Scientist: The target is the co-chaperone DjlA N-terminal domain-containing protein from Myxococcota, possibly just one domain of it: MQHPSVNDPARHAEIGLCVLLAVADGDISEGEIGALSSRLGSLVGDEVPAIALGAIVESEISKMSALGPDRYVRTLVDRLPRARRQAALRGALVVAFADGLAPEEERMFRDVAIELGIEGPTADTMLDEVRGGVPGPPSV

The starting nanobody, numbered sequentially along its chain, is: EVQLVESGGGLVQTGDSLRLSCAASGSLRLLVGMAWFRQAPGKQRELVARVRSSGRTEYADFAKVRFTISRDTAKQTVYLQMSSLRPEDTAVYYCAVRILIWTYWGQGTQVTVSS

Computed backbone of the complex, before any changes:
């Protein structure tokens, strides 16, 4: 995770998490893909060209289309070691929150947290950290 | 795989009310929203109303006053309450469910409003 690679499956899965949160409001347009890729460049890969991040986003969207929701989510889980899942989800939430966090985005975030095996209190803490800068009590 | 079964359509008179139901089978995890669309003969399918996973609702202009969308989460069912029906509401009404980037469609239920 700290040594990014264009071919790293864990990095692609992190990008896939951002895509999942981004679709919570509706369709992803070409403009939204570009905006997502730009935010990713600012947060996870300063020296990776925006076009390479865009290609990865489009590749993850293509996988979603080809696999269906259940299979795609399983590929995300399989590509993220347990030890990295909380950090990956936090990063995705920060990217999604750049435009504000809608109630639909919060519900999608909670569904995704369940798929990753992240407990409810931990997910609550992540949301509190993003909403107002006032963290909730630590969970186990 | 989500499957949708619509019911409640039929032949009614101008001014009548009608309630459409759509039951979803399968998992609704990662739900974006549920919606009703309609398609009159020779016209494009158009949104009638949607309910997002948060519970927020949105209506087409023609539906804002006369139609109400609601959801029973426990039954995985979405409803469209239609009142003050007019002949121009005659259409096939389709239920739709959006999970991630996928939209699943029912087969449709006919609503016919006579003068």
């Amino acid at each position: 995770m700290q040594h990014p690679s264009v071919n790293d499956p864990a990095r692609h899965a992190e990008i896939g998490l951002c895509v999942l949160l981004a679709v919570a409001d509706g369709d992803i347009s070409e403009g939204e893909i570009g905006a997502l890729s730009s935010r990713l460049g600012s947060l996870v890969g300063d020296e990776v060209p925006a076009i390479a991040l865009g290609a990865i986003v489009e590749s993850e969207i293509s996988k979603m289309s080809a696999l269906g929701p259940d299979r795609y989510v399983r590929t995300l889980v399989d590509r993220l070691p347990r030890a990295r899942r909380q950090a990956a989800l936090r990063g995705a939430l920060v990217v999604a929150f750049a435009d504000g966090l809608a109630p639909e985005e919060e519900r999608m975030f909670r569904d995704v947290a369940i798929e990753l095996g992240i407990e409810g209190p931990t997910a609550d803490t992540m949301l509190d950290e993003v909403r107002g800068g006032v963290p909730g009590p630590p969970s186990v | 795989e989500v499957q949708l079964v619509e019911s409640g359509g039929g032949l009614v008179q101008t001014g009548d009310s009608l309630r459409l139901s759509c039951a979803a089978s399968g998992s609704l995890r990662l739900l974006v929203g549920m919606a009703w669309f309609r398609q009159a003969p020779g016209k494009q399918r158009e949104l009638v109303a949607r309910v997002r996973s948060s519970g927020r609702t949105e209506y087409a202009d023609f539906a804002k006053v006369r139609f109400t969308i609601s959801r029973d989460t426990a039954k995985q069912t979405v409803y469209l309450q239609m009142s003050s029906l007019r002949p121009e509401d005659t259409a096939v009404y389709y239920c739709a469910v959006r999970i991630l980037i996928w939209t699943y469609w029912g087969q449709g239920t006919q609503v016919t409003v006579s003068s």

Colleague: All structures and outcomes here are computed, not measured in experiments.

Scientist: The first step combines S53N, I101L and W102T. In the binder's CDR2, Ser53 makes a backbone hydrogen bond to target Arg107. In CDR3, Ile101 rests on target Val23, Met64 and Ser65, and Trp102 on Met64, Ser65, Gly68 and Pro69. How would these edits change engagement?

Colleague: They are predicted to strengthen it, so this becomes the baseline. Asn53 hydrogen-bonds to the backbone of target Ala24 and meets Glu104, Leu101 keeps the same partners, and Thr102 only grazes Gly68 and Pro69. Binder Ser54 also shifts from target Glu104 to Asp25. No edit can take the credit alone, though the large tryptophan seems dispensable.

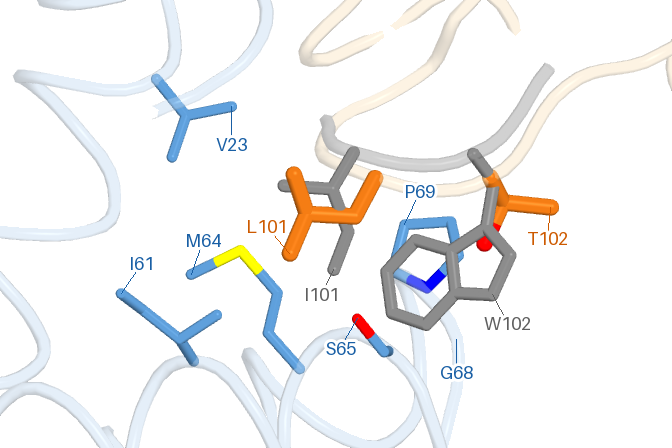
I101L and W102T near target Val23, Met64, Ser65 and Pro69, with old side chains gray, new ones orange and target residues blue. In every panel, a dashed line is a polar contact in that particular model; a bond that most other predictions lack is treated as absent in the text.

Scientist: Val32, in CDR1, sits against target Val23, Ala24 and Met108. Is V32L likely to make the binder stickier?

Colleague: No, likely far less sticky, and the baseline stays. No reliable bound arrangement emerges. Leucine is also hydrophobic but reaches farther, so the space may be too tight.

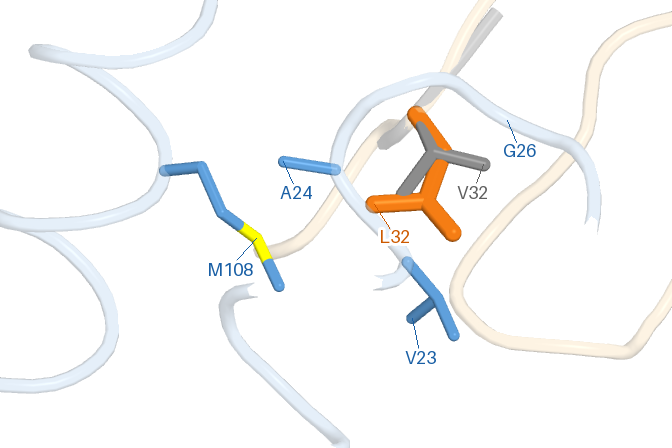
V32L beside target Val23, Ala24 and Met108.

Scientist: Leu100, in CDR3, lies on target Leu20, Met64 and Pro69. Should I expect L100K to leave binding intact, or change it?

Colleague: Expect a large change for the worse, so leucine stays. The complex cannot be modelled with confidence. Lysine would probably bury a charge among nonpolar side chains, giving up water with little in return.

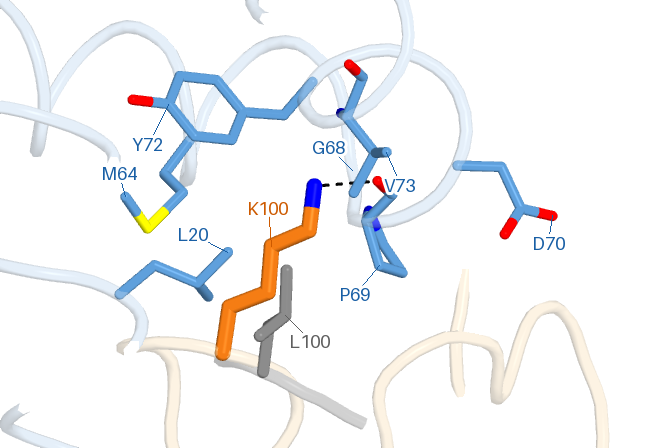
L100K among target Leu20, Met64, Pro69 and Val73.

Scientist: Ser54, in CDR2, hydrogen-bonds to target Asp25, including through the backbone. How would S54A affect engagement?

Colleague: It strengthens predicted engagement greatly and joins the baseline. Ala54 settles against target Pro103 and Glu104. Binder Arg56 gains a salt bridge to Glu104, and Arg29 and Leu30 pick up target Ile114 and Val112, while Asn53 loses its bond to Ala24. Removing the hydroxyl may free the loop to sit better, repaying the lost hydrogen bonds.

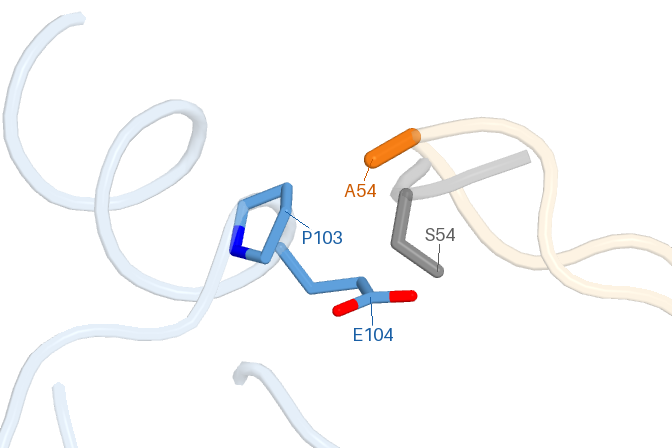
S54A near target Pro103 and Glu104, with the old binder laid onto the new pose.

Scientist: With Ala54 now on target Pro103 and Glu104, is A54V likely to make the binder stickier?

Colleague: No, likely about the same, and the baseline keeps alanine. Valine holds those contacts and also reaches target Arg107. There seems to be room for it, but little reward for the extra bulk.

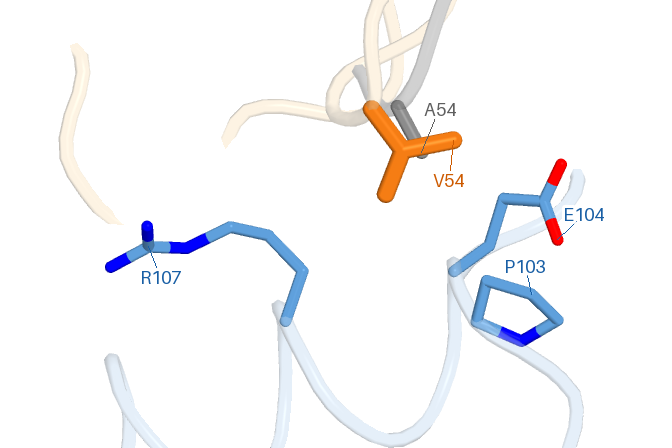
A54V beside target Pro103, Glu104 and Arg107.

Scientist: Leu30, in CDR1, touches target Met108, Asp111 and Val112, with a backbone hydrogen bond to Asp111. Should I expect L30F to change binding?

Colleague: Yes, for the better in the prediction, and it is carried forward. Phe30 retains all of that and extends to target Leu20, Val73 and Glu115, though binder Arg29 leaves Ile114. The ring probably fills a hydrophobic hollow between helices that leucine only partly occupies.

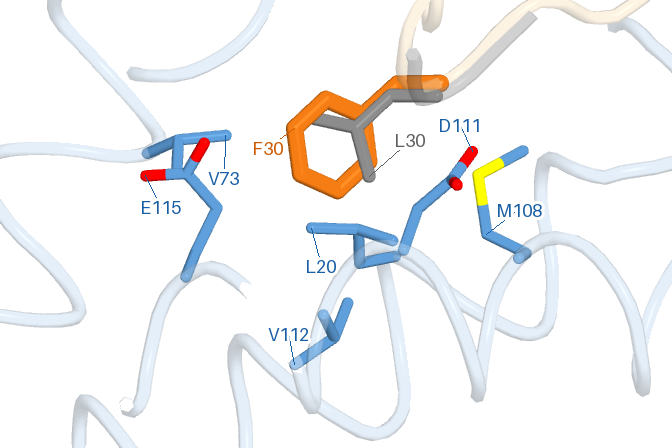
L30F among target Leu20, Val73, Met108, Asp111, Val112 and Glu115.

Scientist: Phe30 now spans that hollow, from target Leu20 and Val73 to Met108 and Val112. What would F30V do to engagement?

Colleague: It sharply weakens predicted engagement, leaving no trustworthy pose, so Phe30 remains. Valine is shorter than either leucine or phenylalanine and branches next to the backbone, so it probably cannot reach in.

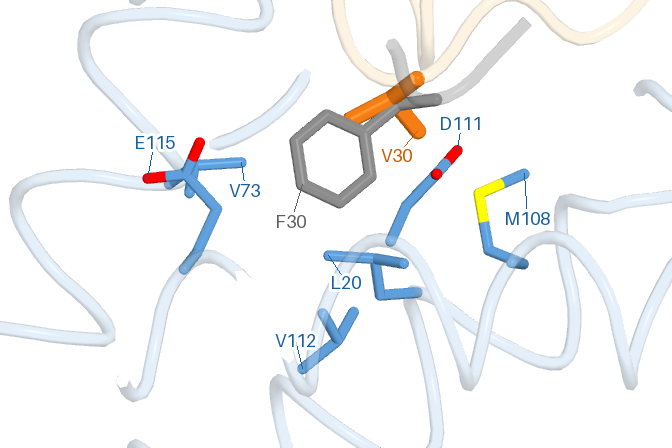
F30V laid onto the earlier design's pose, near target Leu20, Val73, Met108 and Val112.

Scientist: Take F30I, R52L and R98P together. Phe30 occupies the same hollow. Arg52, in CDR2, hydrogen-bonds to the backbone of target Asp25 and leans on Glu104, and Arg98, in CDR3, forms a salt bridge with target Asp27. Is the binder likely to be stickier?

Colleague: No, likely much less sticky, and none is kept. The prediction finds no convincing placement. The step removes the ring and both positive charges near acidic residues, and proline may distort CDR3. Any of these could be responsible.

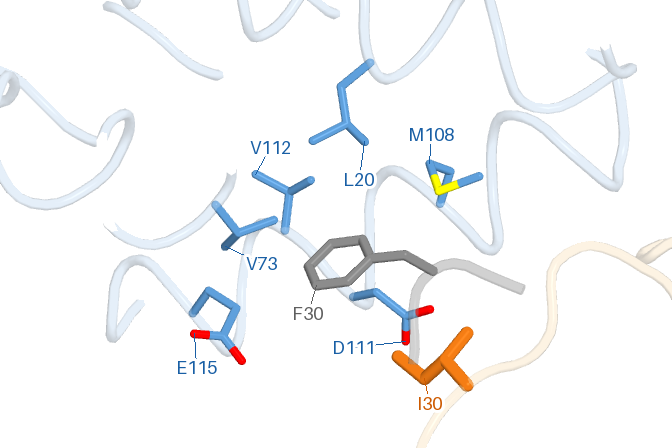
F30I laid onto the earlier design's pose, near target Leu20, Val73, Met108 and Val112.

Scientist: Next are V32I, N53S and A54S. In the baseline, Val32 only brushes the target's Val23 to Gly26 stretch and Met108. Asn53 lies against target Arg107, and Ala54 against Pro103 and Glu104. Should I expect binding to stay intact?

Colleague: Expect it to worsen, so the baseline holds. Ile32 rests on target Val23 and Ala24, Ser53 makes a backbone hydrogen bond to Arg107, and Ser54 hydrogen-bonds to Glu104 but loses Pro103. These contacts don't explain the decline. Earlier steps cast suspicion on bulk at 32 and serine at 54, but this one cannot separate them.

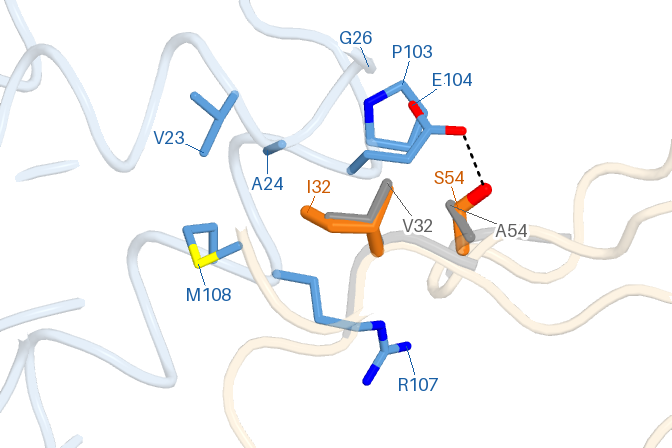
V32I and A54S near target Val23, Ala24, Pro103 and Glu104.

Scientist: Leu100 currently contacts target Leu20, Met64, Pro69 and Met108. How would L100A alter engagement?

Colleague: It weakens engagement in the model and is dropped. Ala100 reaches only Met64. Being nonpolar seems insufficient here, as a methyl group leaves most of the patch uncovered.

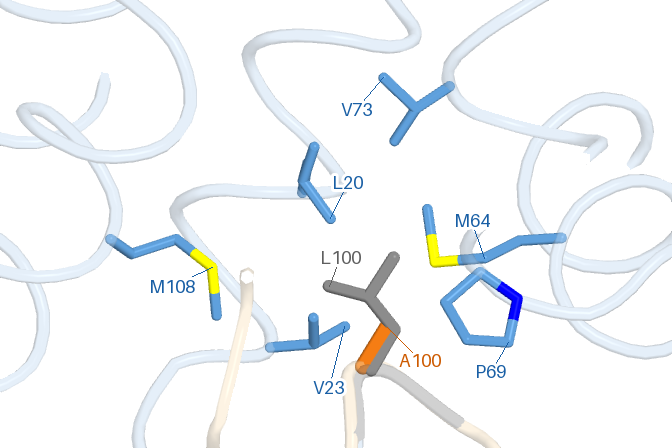
L100A among target Leu20, Met64, Pro69 and Met108.

Scientist: Its neighbor Leu101 sits on target Val23, Met64 and Ser65. Is L101Y likely to make the binder stickier?

Colleague: No, likely far less sticky, so Leu101 stays. Tyrosine keeps those partners, adds target Asp27, Ile28 and Ile61, and hydrogen-bonds to the Ile28 backbone. The contacts alone don't account for the loss. The ring may crowd a site better suited to leucine or isoleucine.

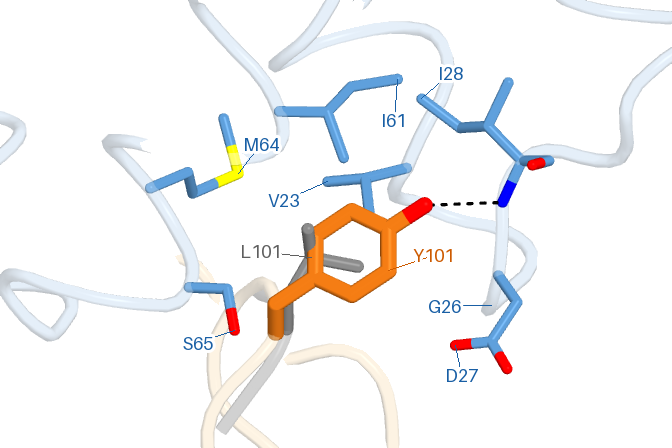
L101Y among target Val23, Asp27, Ile28, Ile61, Met64 and Ser65.

Scientist: Consider R29H, R52N and I99L. Arg29, in CDR1, touches target Asp111 and forms a salt bridge with Glu115. Arg52 holds the backbone of target Asp25 and meets Glu104, and Ile99, in CDR3, rests on target Pro69. Should I expect binding to change?

Colleague: Yes, it is predicted to be much worse, with no dependable pose, and the baseline stands. Histidine and asparagine are shorter than arginine and largely or wholly uncharged, which plausibly suits this acidic surface poorly. The individual effects, including that of I99L, are unresolved.

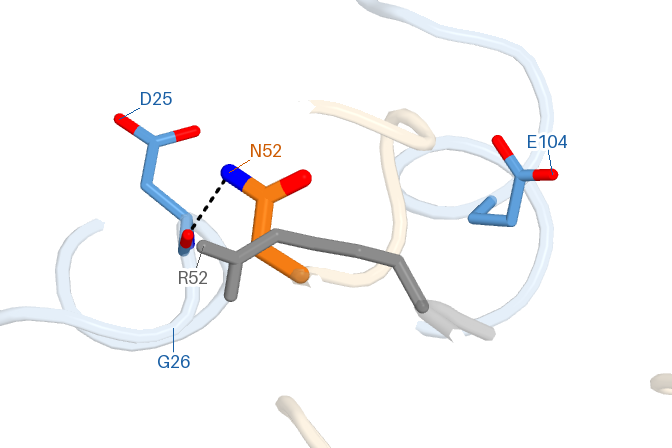
R52N near target Asp25, Gly26 and Glu104.

Scientist: Asn53 lies against target Arg107. How would N53S on its own change engagement?

Colleague: It leaves predicted engagement essentially unchanged, and asparagine is retained. Ser53 makes a backbone hydrogen bond to Arg107, so either small polar residue seems to serve. That points to V32I, A54S or the combination for the earlier decline.

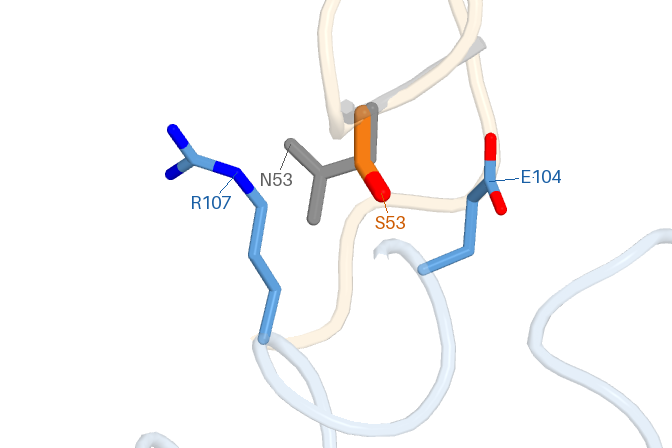
N53S beside target Glu104 and Arg107.

Scientist: Arg29 touches target Asp111 and pairs with Glu115. Is R29K likely to make the binder stickier?

Colleague: No, likely no different, so arginine stays. Lys29 lies against both residues and preserves the salt bridge. A long, positive side chain appears to be enough.

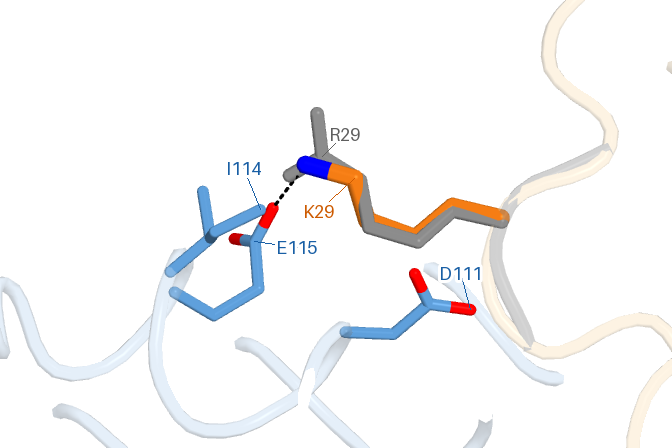
R29K near target Asp111, Ile114 and Glu115.

Scientist: Leu100 covers target Leu20, Met64, Pro69 and Met108. Should I expect L100W to leave binding intact, or change it?

Colleague: Expect it to become far worse, so the baseline is unchanged. No credible complex is predicted. Tryptophan is probably too bulky. Taken with alanine and lysine, this suggests the site needs both a nonpolar side chain and the right size.

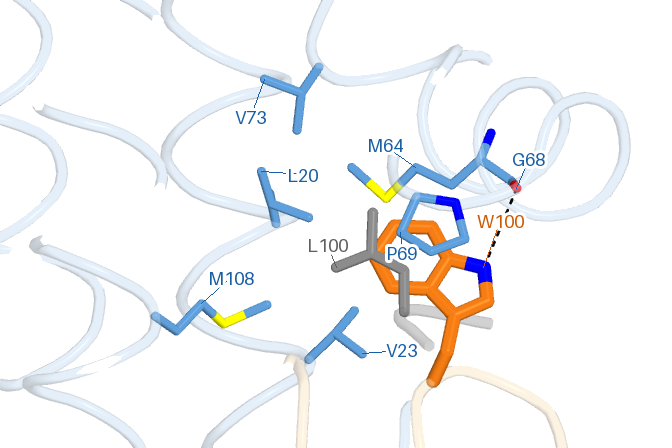
L100W among target Leu20, Met64, Pro69 and Met108.

Scientist: Which design is best overall?

Colleague: The baseline carrying L30F, S53N, S54A, I101L and W102T. It is predicted to bind far better than the start, with a confidently modelled interface. Its sequence is: EVQLVESGGGLVQTGDSLRLSCAASGSLRFLVGMAWFRQAPGKQRELVARVRNAGRTEYADFAKVRFTISRDTAKQTVYLQMSSLRPEDTAVYYCAVRILLTTYWGQGTQVTVSS

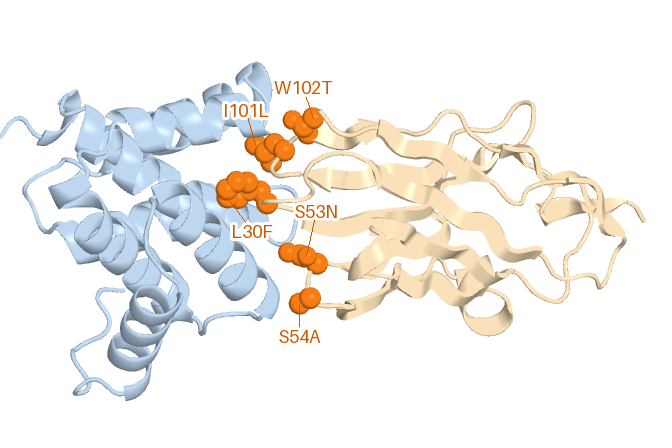
The whole final complex, with the target pale blue, the binder pale orange and side chains that differ from the start as orange spheres.

Scientist: What does this target want from a binder?

Colleague: The predictions favor well-fitted hydrophobic side chains at the center: phenylalanine at binder position 30, reaching target Leu20, Val73, Met108 and Val112, leucine at 100 over Leu20, Met64 and Pro69, and leucine at 101 on Val23 and Met64. Valine suits 32, alanine or valine suits 54, and asparagine or serine serves at 53.

Around that core, they favor positive charges facing the target's acidic residues: arginine or lysine at 29 for Glu115, and arginines at 52 and 56 near Asp25 and Glu104 and at 98 for Asp27, though those arginines are never tested singly. They disfavor valine at 30, extra bulk at 32, serine at 54, tyrosine at 101, and a charged, tiny or oversized residue at 100. Added contacts or hydrogen bonds alone do not guarantee better predicted binding.